# Residue replacements in a nanobody against thymic stromal lymphopoietin

The target is murine thymic stromal lymphopoietin: MVLLRSLFILQVLVRMGLTYNFSNCNFTSITKIYCNIIFHDLTGDLKGAKFEQIEDCESKPACLLKIEYYTLNPIPGCPSLPDKTFARRTREALNDHCPGYPETERNDGTQEMAQEVQNICLNQTSQILRLWYSFMQSPE

The starting nanobody, numbered sequentially along its chain, is: QVQLQESGGGLVQAGGSLRLSCAASGNTVSSDIMGWYRQAPGKEREFVAAIFPYDITGYADSVKGRFTISRDNAKNTVYLQMNSLKPEDTAVYYCASVLSGYWGQGTQVTVSS

Modelled complex:
């Protein structure tokens, strides 16, 4: 199941990357919002927890796609993730600074009734923190 | 293993200034997000400031304009310059290497009215 989920995520990311013109995005504004607002909310939710960070991305567009996708489609055990303040502010930043960015909710229907597991939520949040770091380091 | 050691805390009058230092070993301060957090008695730890790649900085609204975060890569040290201090700034201040998840032991800052 991990391999199939990874293949589905890759297909979604490629399709979205092929259909949206990221030259419309104001990456400077998104960076400022991350550093001043989203970072605060994101690290507040982590509460200093430490996890091995395995997620990565190679360009600012690819990073934004992964951040937005993983924020809306958490792994099983974290149904609350899309409702976190940092997640809402991520969507707002994309909507405000990436005109025409797809506003598609991507839910895995098999996650209905999944119970909240704190370590799963913290781990996913830690991966999103790493993706934002890669975003800052990556070319446009 | 990363070790972070804060210094520079103390007692200061309202309106005064302090400079906190965070000496790091086992990592390079330029290859992580380095941050300052604070915790007042009975409250949760809260974000104060962070320094990101390319020396981009971020601040909590309550300290913006009064506090400045910086780093010296040659000394592997991060600083927090705190000006116009208020009694509300009284807390234990912690340095963190945020990506790697390490914290210092904290330094007490007390601002008297």
């Amino acid at each position: 199941m991990v391999l199939l989920r990874s293949l589905f995520i890759l297909q979604v990311l490629v399709r979205m990357g092929l259909t949206y013109n990221f030259s419309n995005c104001n990456f400077t504004s998104i960076t400022k919002i991350y550093c001043n607002i989203i970072f605060h909310d994101l690290t507040g939710d982590l509460k200093g927890a430490k996890f091995e960070q395995i997620e990565d991305c190679e360009s600012k567009p690819a990073c934004l796609l992964k951040i937005e996708y993983y924020t809306l489609n958490p792994i099983p055990g974290c149904p609350s993730l899309p409702d976190k303040t940092f997640a809402r502010r991520t969507r707002e930043a994309l909507n405000d600074h990436c005109p025409g960015y797809p506003e598609t909710e991507r839910n895995d229907g098999t996650q209905e009734m999944a119970q909240e597991v704190q370590n799963i939520c913290l781990n996913q949040t830690s991966q999103i923190l790493r993706l934002w770091y890669s975003f800052m380091q990556s070319p446009e | 293993q990363v070790q972070l050691q804060e210094s520079g805390g103390g007692l200061v009058q309202a309106g005064g200034s302090l400079r906190l230092s965070c000496a790091a070993s086992g990592n390079t301060v330029s290859s992580d997000i380095m941050g300052w957090y604070r915790q007042a008695p009975g409250k949760e730890r809260e974000f104060v400031a962070a320094i990101f790649p390319y020396d981009i900085t971020g601040y909590a609204d309550s300290v913006k304009g009064r506090f400045t975060i910086s780093r010296d890569n040659a000394k592997n040290t991060v600083y927090l310059q705190m000006n116009s201090l208020k009694p509300e700034d009284t807390a234990v201040y912690y340095c963190a290497s945020v990506l790697s998840g390490y914290w210092g032991q904290g330094t007490q800052v007390t601002v008297s009215s």

Every structure and every effect on binding described here comes from computation rather than experiment.

1. Ser31Met, Pro53Thr and Tyr54Leu together bring a large predicted loss against the starting design. Originally, the backbone of CDR1 residue Ser31 hydrogen-bonds to target Tyr133, while in CDR2, Pro53 rests against target Tyr133, Met136 and Gln137 and Tyr54 makes only glancing contact. The variant cannot be placed reliably, so its contacts are unknown.

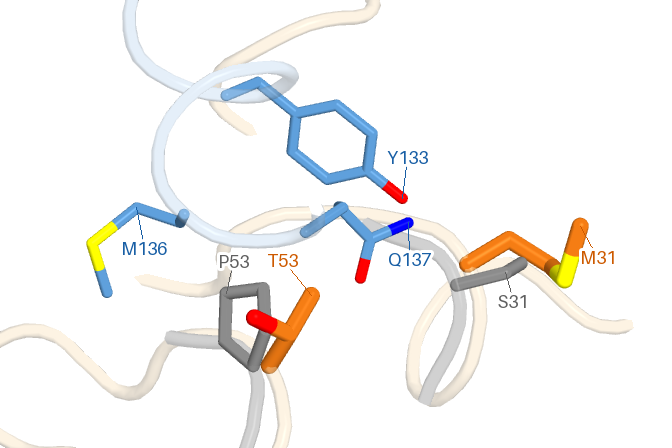
Pro53Thr and Ser31Met, with old side chains gray, new ones orange, and target Tyr133, Met136 and Gln137 blue. Here and below, any dashes link polar atoms that lie close in one sampled model; the text follows the consensus of the predictions, so the two can differ.

2. With Ser31Thr, Ile33Met and Phe52Lys, the design ranks far lower. Binder Ile33 lies against target Phe39 and Tyr133, and binder Phe52 covers target Tyr34, Cys35, Phe39 and Met136. A charged lysine probably suits this hydrophobic patch poorly, though there is no dependable model of the new complex.

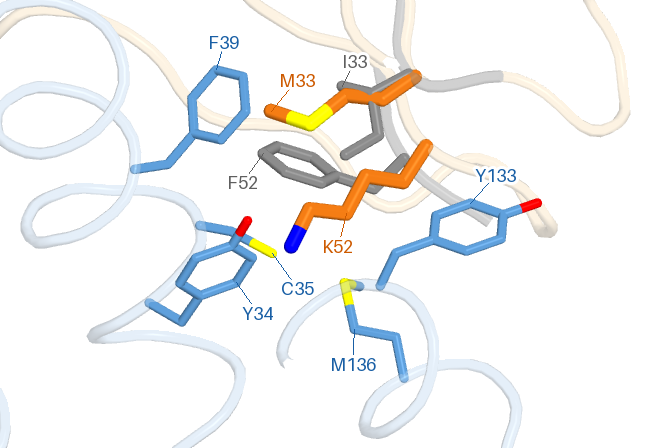
Phe52Lys and Ile33Met, overlaid on the earlier pose, near target Tyr34, Cys35, Phe39, Tyr133 and Met136.

3. Combining Phe52Ala, Ile56Phe and Gly58Gln sharply decreases predicted affinity and leaves the binding mode uncertain. Alanine removes the ring at binder position 52, while the other CDR2 replacements add bulk near target Cys35. Lost packing and crowding could both contribute.

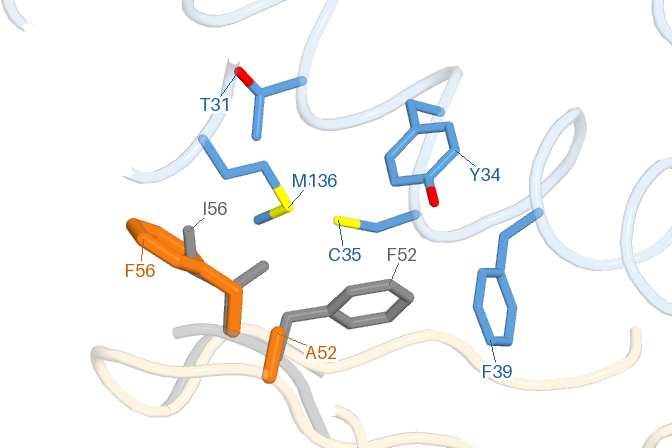
Phe52Ala and Ile56Phe, overlaid on the earlier pose, near target Thr31, Tyr34, Cys35, Phe39 and Met136.

4. Ser100Phe alone causes a large predicted loss. This CDR3 serine only grazes target Lys50, and the variant yields no trustworthy complex, so contacts do not explain the result. A rigid aromatic ring may be hard for the loop to accommodate.

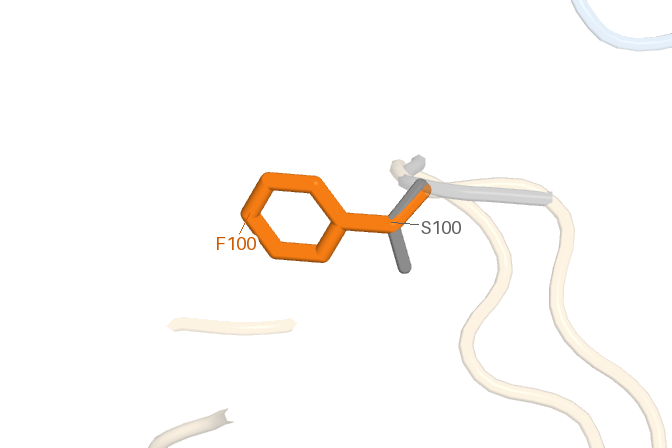
Ser100Phe, with no target residue near enough to draw.

5. The variant carrying Ser31Thr, Leu99Thr and Tyr102Lys ranks far lower, with its position unresolved. In the starting CDR3, Leu99 meets target Leu129 and Tyr133, and Tyr102 hydrogen-bonds to target Lys50. Threonine offers less hydrophobic surface than leucine, and the new lysine might repel the target's.

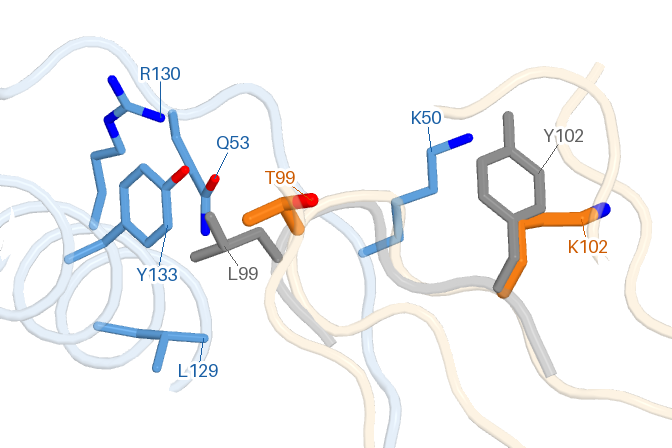
Leu99Thr and Tyr102Lys, overlaid on the earlier pose, near target Lys50, Gln53, Leu129, Arg130 and Tyr133.

6. With Leu99Val by itself, predicted affinity decreases steeply. Valine is shorter and branches closer to the backbone, which might disturb the fit against target Leu129 and Tyr133 in this sequence. No reliable structure is available to check that idea.

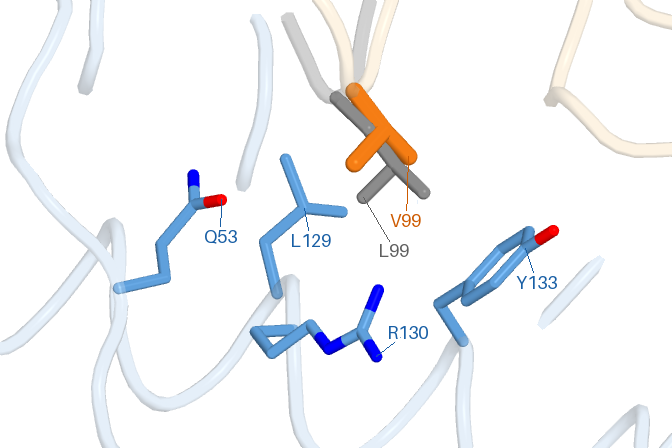
Leu99Val beside target Gln53, Leu129, Arg130 and Tyr133.

7. Phe52Val, Pro53Val and Val98Trp produce a large predicted loss, so the starting design remains the running best. Binder Phe52 and Val98 both touch target Phe39. Shrinking one and enlarging the other may spoil the fit around that ring, although the new arrangement is uncertain.

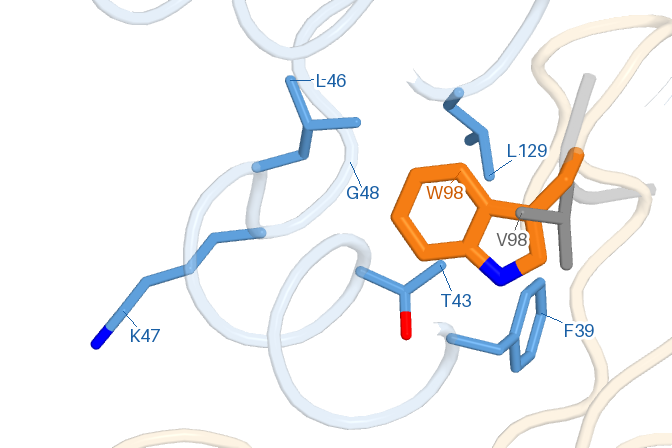
Val98Trp among target Phe39, Thr43, Leu46, Lys47, Gly48 and Leu129.

8. Gly58Ser gives a predicted gain and becomes the running best. The CDR2 glycine hardly reaches target Cys35 and Asn36, whereas serine hydrogen-bonds to the target's Cys35 backbone and to its His40. A small hydroxyl side chain appears to reach these polar partners without crowding them.

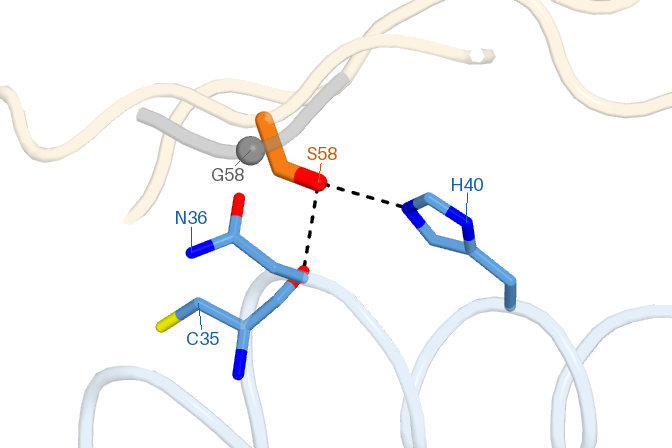
Gly58Ser beside target Cys35, Asn36 and His40.

9. Adding Ile33Val, Val98Ile and Leu99Val increases predicted affinity, and all three are carried forward with Ser58. Each position keeps its target partners: Phe39 and Tyr133 for Val33, Phe39 for Ile98, and Gln53, Leu129, Arg130 and Tyr133 for Val99. Binder Ser30 and Asp32 gain backbone hydrogen bonds to target Tyr133, while Ser58 loses its bond to target Cys35. Subtle repacking may let CDR1 settle better, but no single replacement can be credited. Leu99Val was costly alone, so its effect seems to depend on the surrounding sequence.

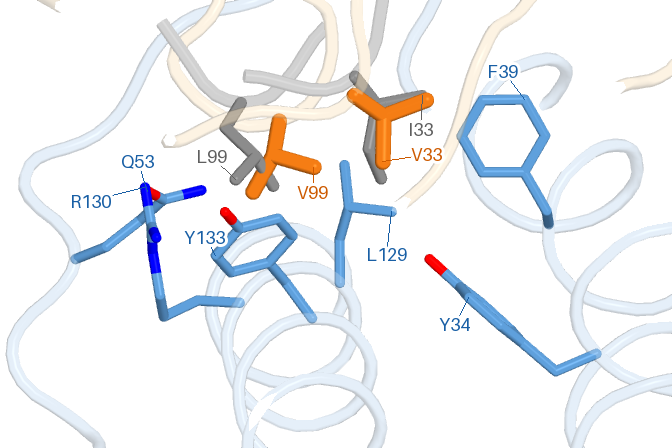
Leu99Val and Ile33Val among target Tyr34, Phe39, Gln53, Leu129, Arg130 and Tyr133.

10. Val33Ile, Tyr54Arg and Ile98Leu together rank far lower than the running best and give no credible pose. Two replacements reshape the binder's hydrophobic contacts with target Phe39, and the arginine brings charge near target Met136 and Gln137. Their effects cannot be separated.

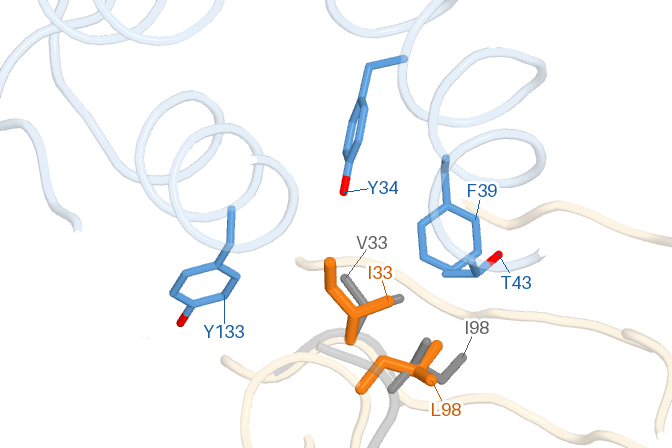
Val33Ile and Ile98Leu near target Tyr34, Phe39, Thr43 and Tyr133.

11. Asp32Asn, Phe52Val and Ile98Tyr lead to a large predicted loss. The binder gives up a charge near target Tyr133 and, as in variant 7, shifts bulk from position 52 to 98. Packing around target Phe39 may suffer, but the new contacts cannot be assigned.

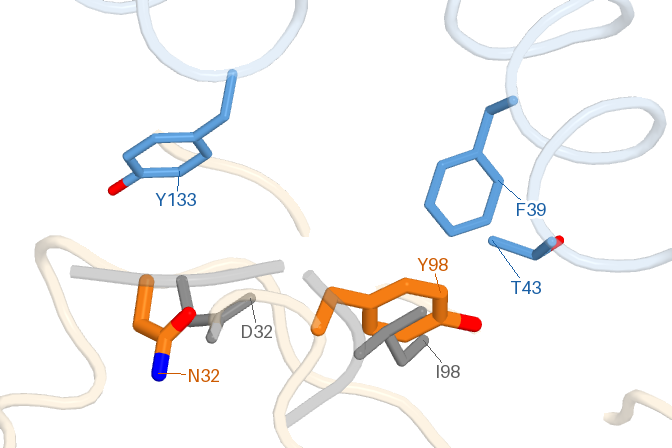
Ile98Tyr and Asp32Asn, overlaid on the earlier pose, near target Phe39, Thr43 and Tyr133.

12. On its own, Asp32Ile greatly decreases predicted affinity, leaving no well-defined complex. The aspartate bonds to target Tyr133 through its backbone, which isoleucine also has, so that contact alone does not explain the loss. Its side chain may help hold CDR1 in shape.

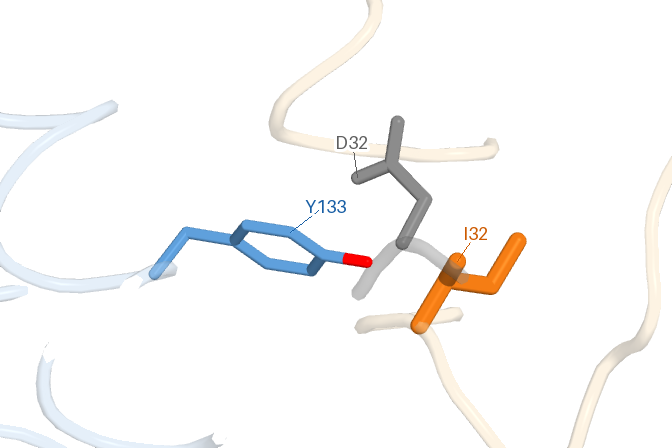
Asp32Ile beside target Tyr133.

13. The Ile98Trp variant ranks far lower. Tryptophan retains contact with target Phe39 and also reaches target Thr43. However, backbone hydrogen bonds disappear from binder Ser30 and Asp32 to target Tyr133, and from binder Val99 to target Gln53. The bulky ring probably pushes the loops out of position.

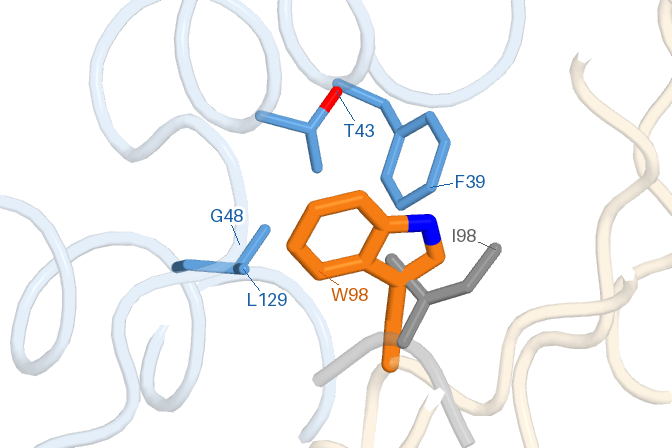
Ile98Trp among target Phe39, Thr43, Gly48 and Leu129.

14. Ser100Leu leaves predicted affinity essentially unchanged and is not kept. In the running best, the serine hydrogen-bonds to target Arg130, whereas leucine merely brushes target Lys50 and Gln53. That bond apparently adds little, perhaps because water can satisfy the same groups.

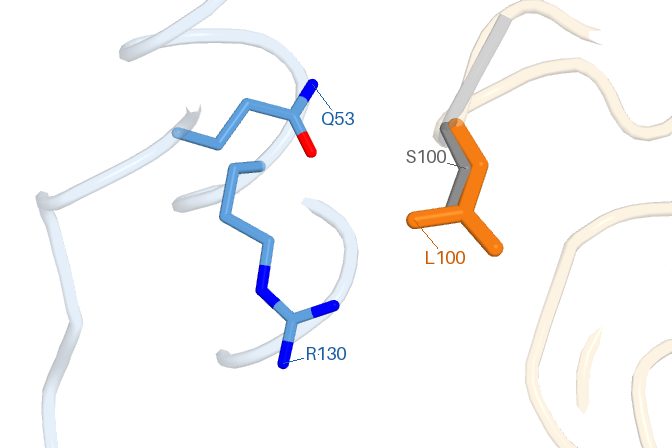
Ser100Leu beside target Gln53 and Arg130.

15. For Ser30Arg, Ser58His and Tyr102Phe, the predicted loss is large and the geometry indeterminate. The original residues hydrogen-bond to target Tyr133, His40 and Lys50, respectively. Larger side chains may not fit where the serines sit, and phenylalanine lacks tyrosine's hydroxyl.

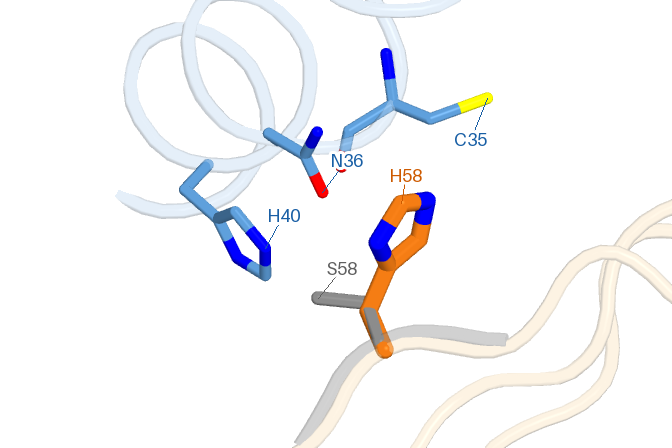
Ser58His, overlaid on the earlier pose, near target Cys35, Asn36 and His40.

16. With Ile98Gln, predicted affinity decreases sharply. Glutamine still lies against target Phe39, but binder Tyr102 loses its hydrogen bond to target Lys50. A flexible, polar amide is probably a poorer partner for the aromatic ring and may support CDR3 less well.

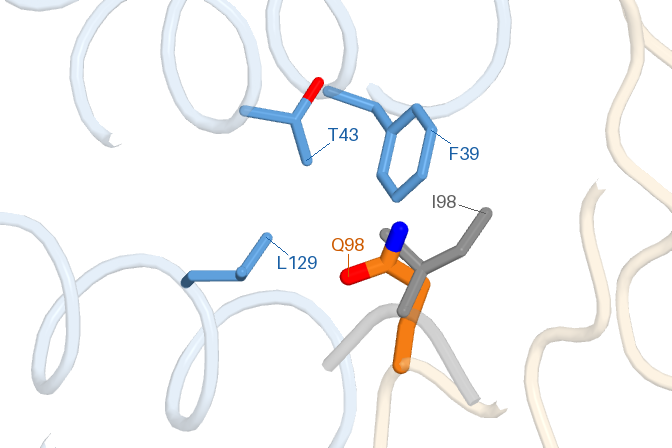
Ile98Gln near target Phe39, Thr43 and Leu129.

17. Ser31Thr, Ser100Thr and Tyr102Ser jointly rank far lower, with no convincing placement on the target. The replaced residues hydrogen-bond to target Tyr133, Arg130 and Lys50, respectively. Serine at 102 is probably too short to reach the lysine, and the threonines' added methyl groups may also interfere.

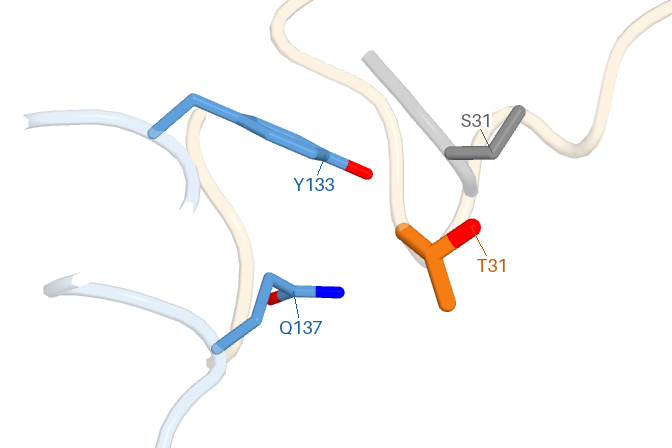
Ser31Thr beside target Tyr133 and Gln137.

The best design overall is variant 9, which carries Ile33Val, Gly58Ser, Val98Ile and Leu99Val. It ranks far higher than the start, and its interface is predicted with confidence.

Its sequence is: QVQLQESGGGLVQAGGSLRLSCAASGNTVSSDVMGWYRQAPGKEREFVAAIFPYDITSYADSVKGRFTISRDNAKNTVYLQMNSLKPEDTAVYYCASIVSGYWGQGTQVTVSS

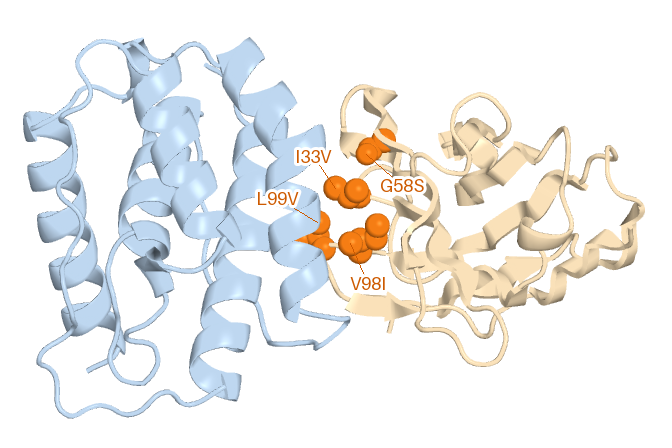
The whole final complex, with the target pale blue, the binder pale orange and side chains that differ from the start as orange spheres.

The predictions favor a binder that fits closely around target Phe39 and Tyr133. Binder Phe52 supplies an aromatic ring, and Val33, Pro53, Ile98 and Val99 supply compact hydrophobic surfaces. Every variant altering Phe52 or Pro53 ranks far lower, although neither is changed alone. Positions 33, 98 and 99 are best considered together, since their predicted gain comes as a set.

Around this core, the models favor a small hydrogen-bonding serine at binder position 58, facing target His40, and a CDR1 that retains Asp32 and presents the backbone of residues 30 to 32 to target Tyr133. Binder Tyr102 also appears useful opposite target Lys50, though the evidence is indirect. Position 100 accepts serine or leucine.

The clearest things to avoid, by these predictions, are bulky tryptophan or polar glutamine at binder position 98, isoleucine at 32 and, at least in the starting sequence, phenylalanine at 100.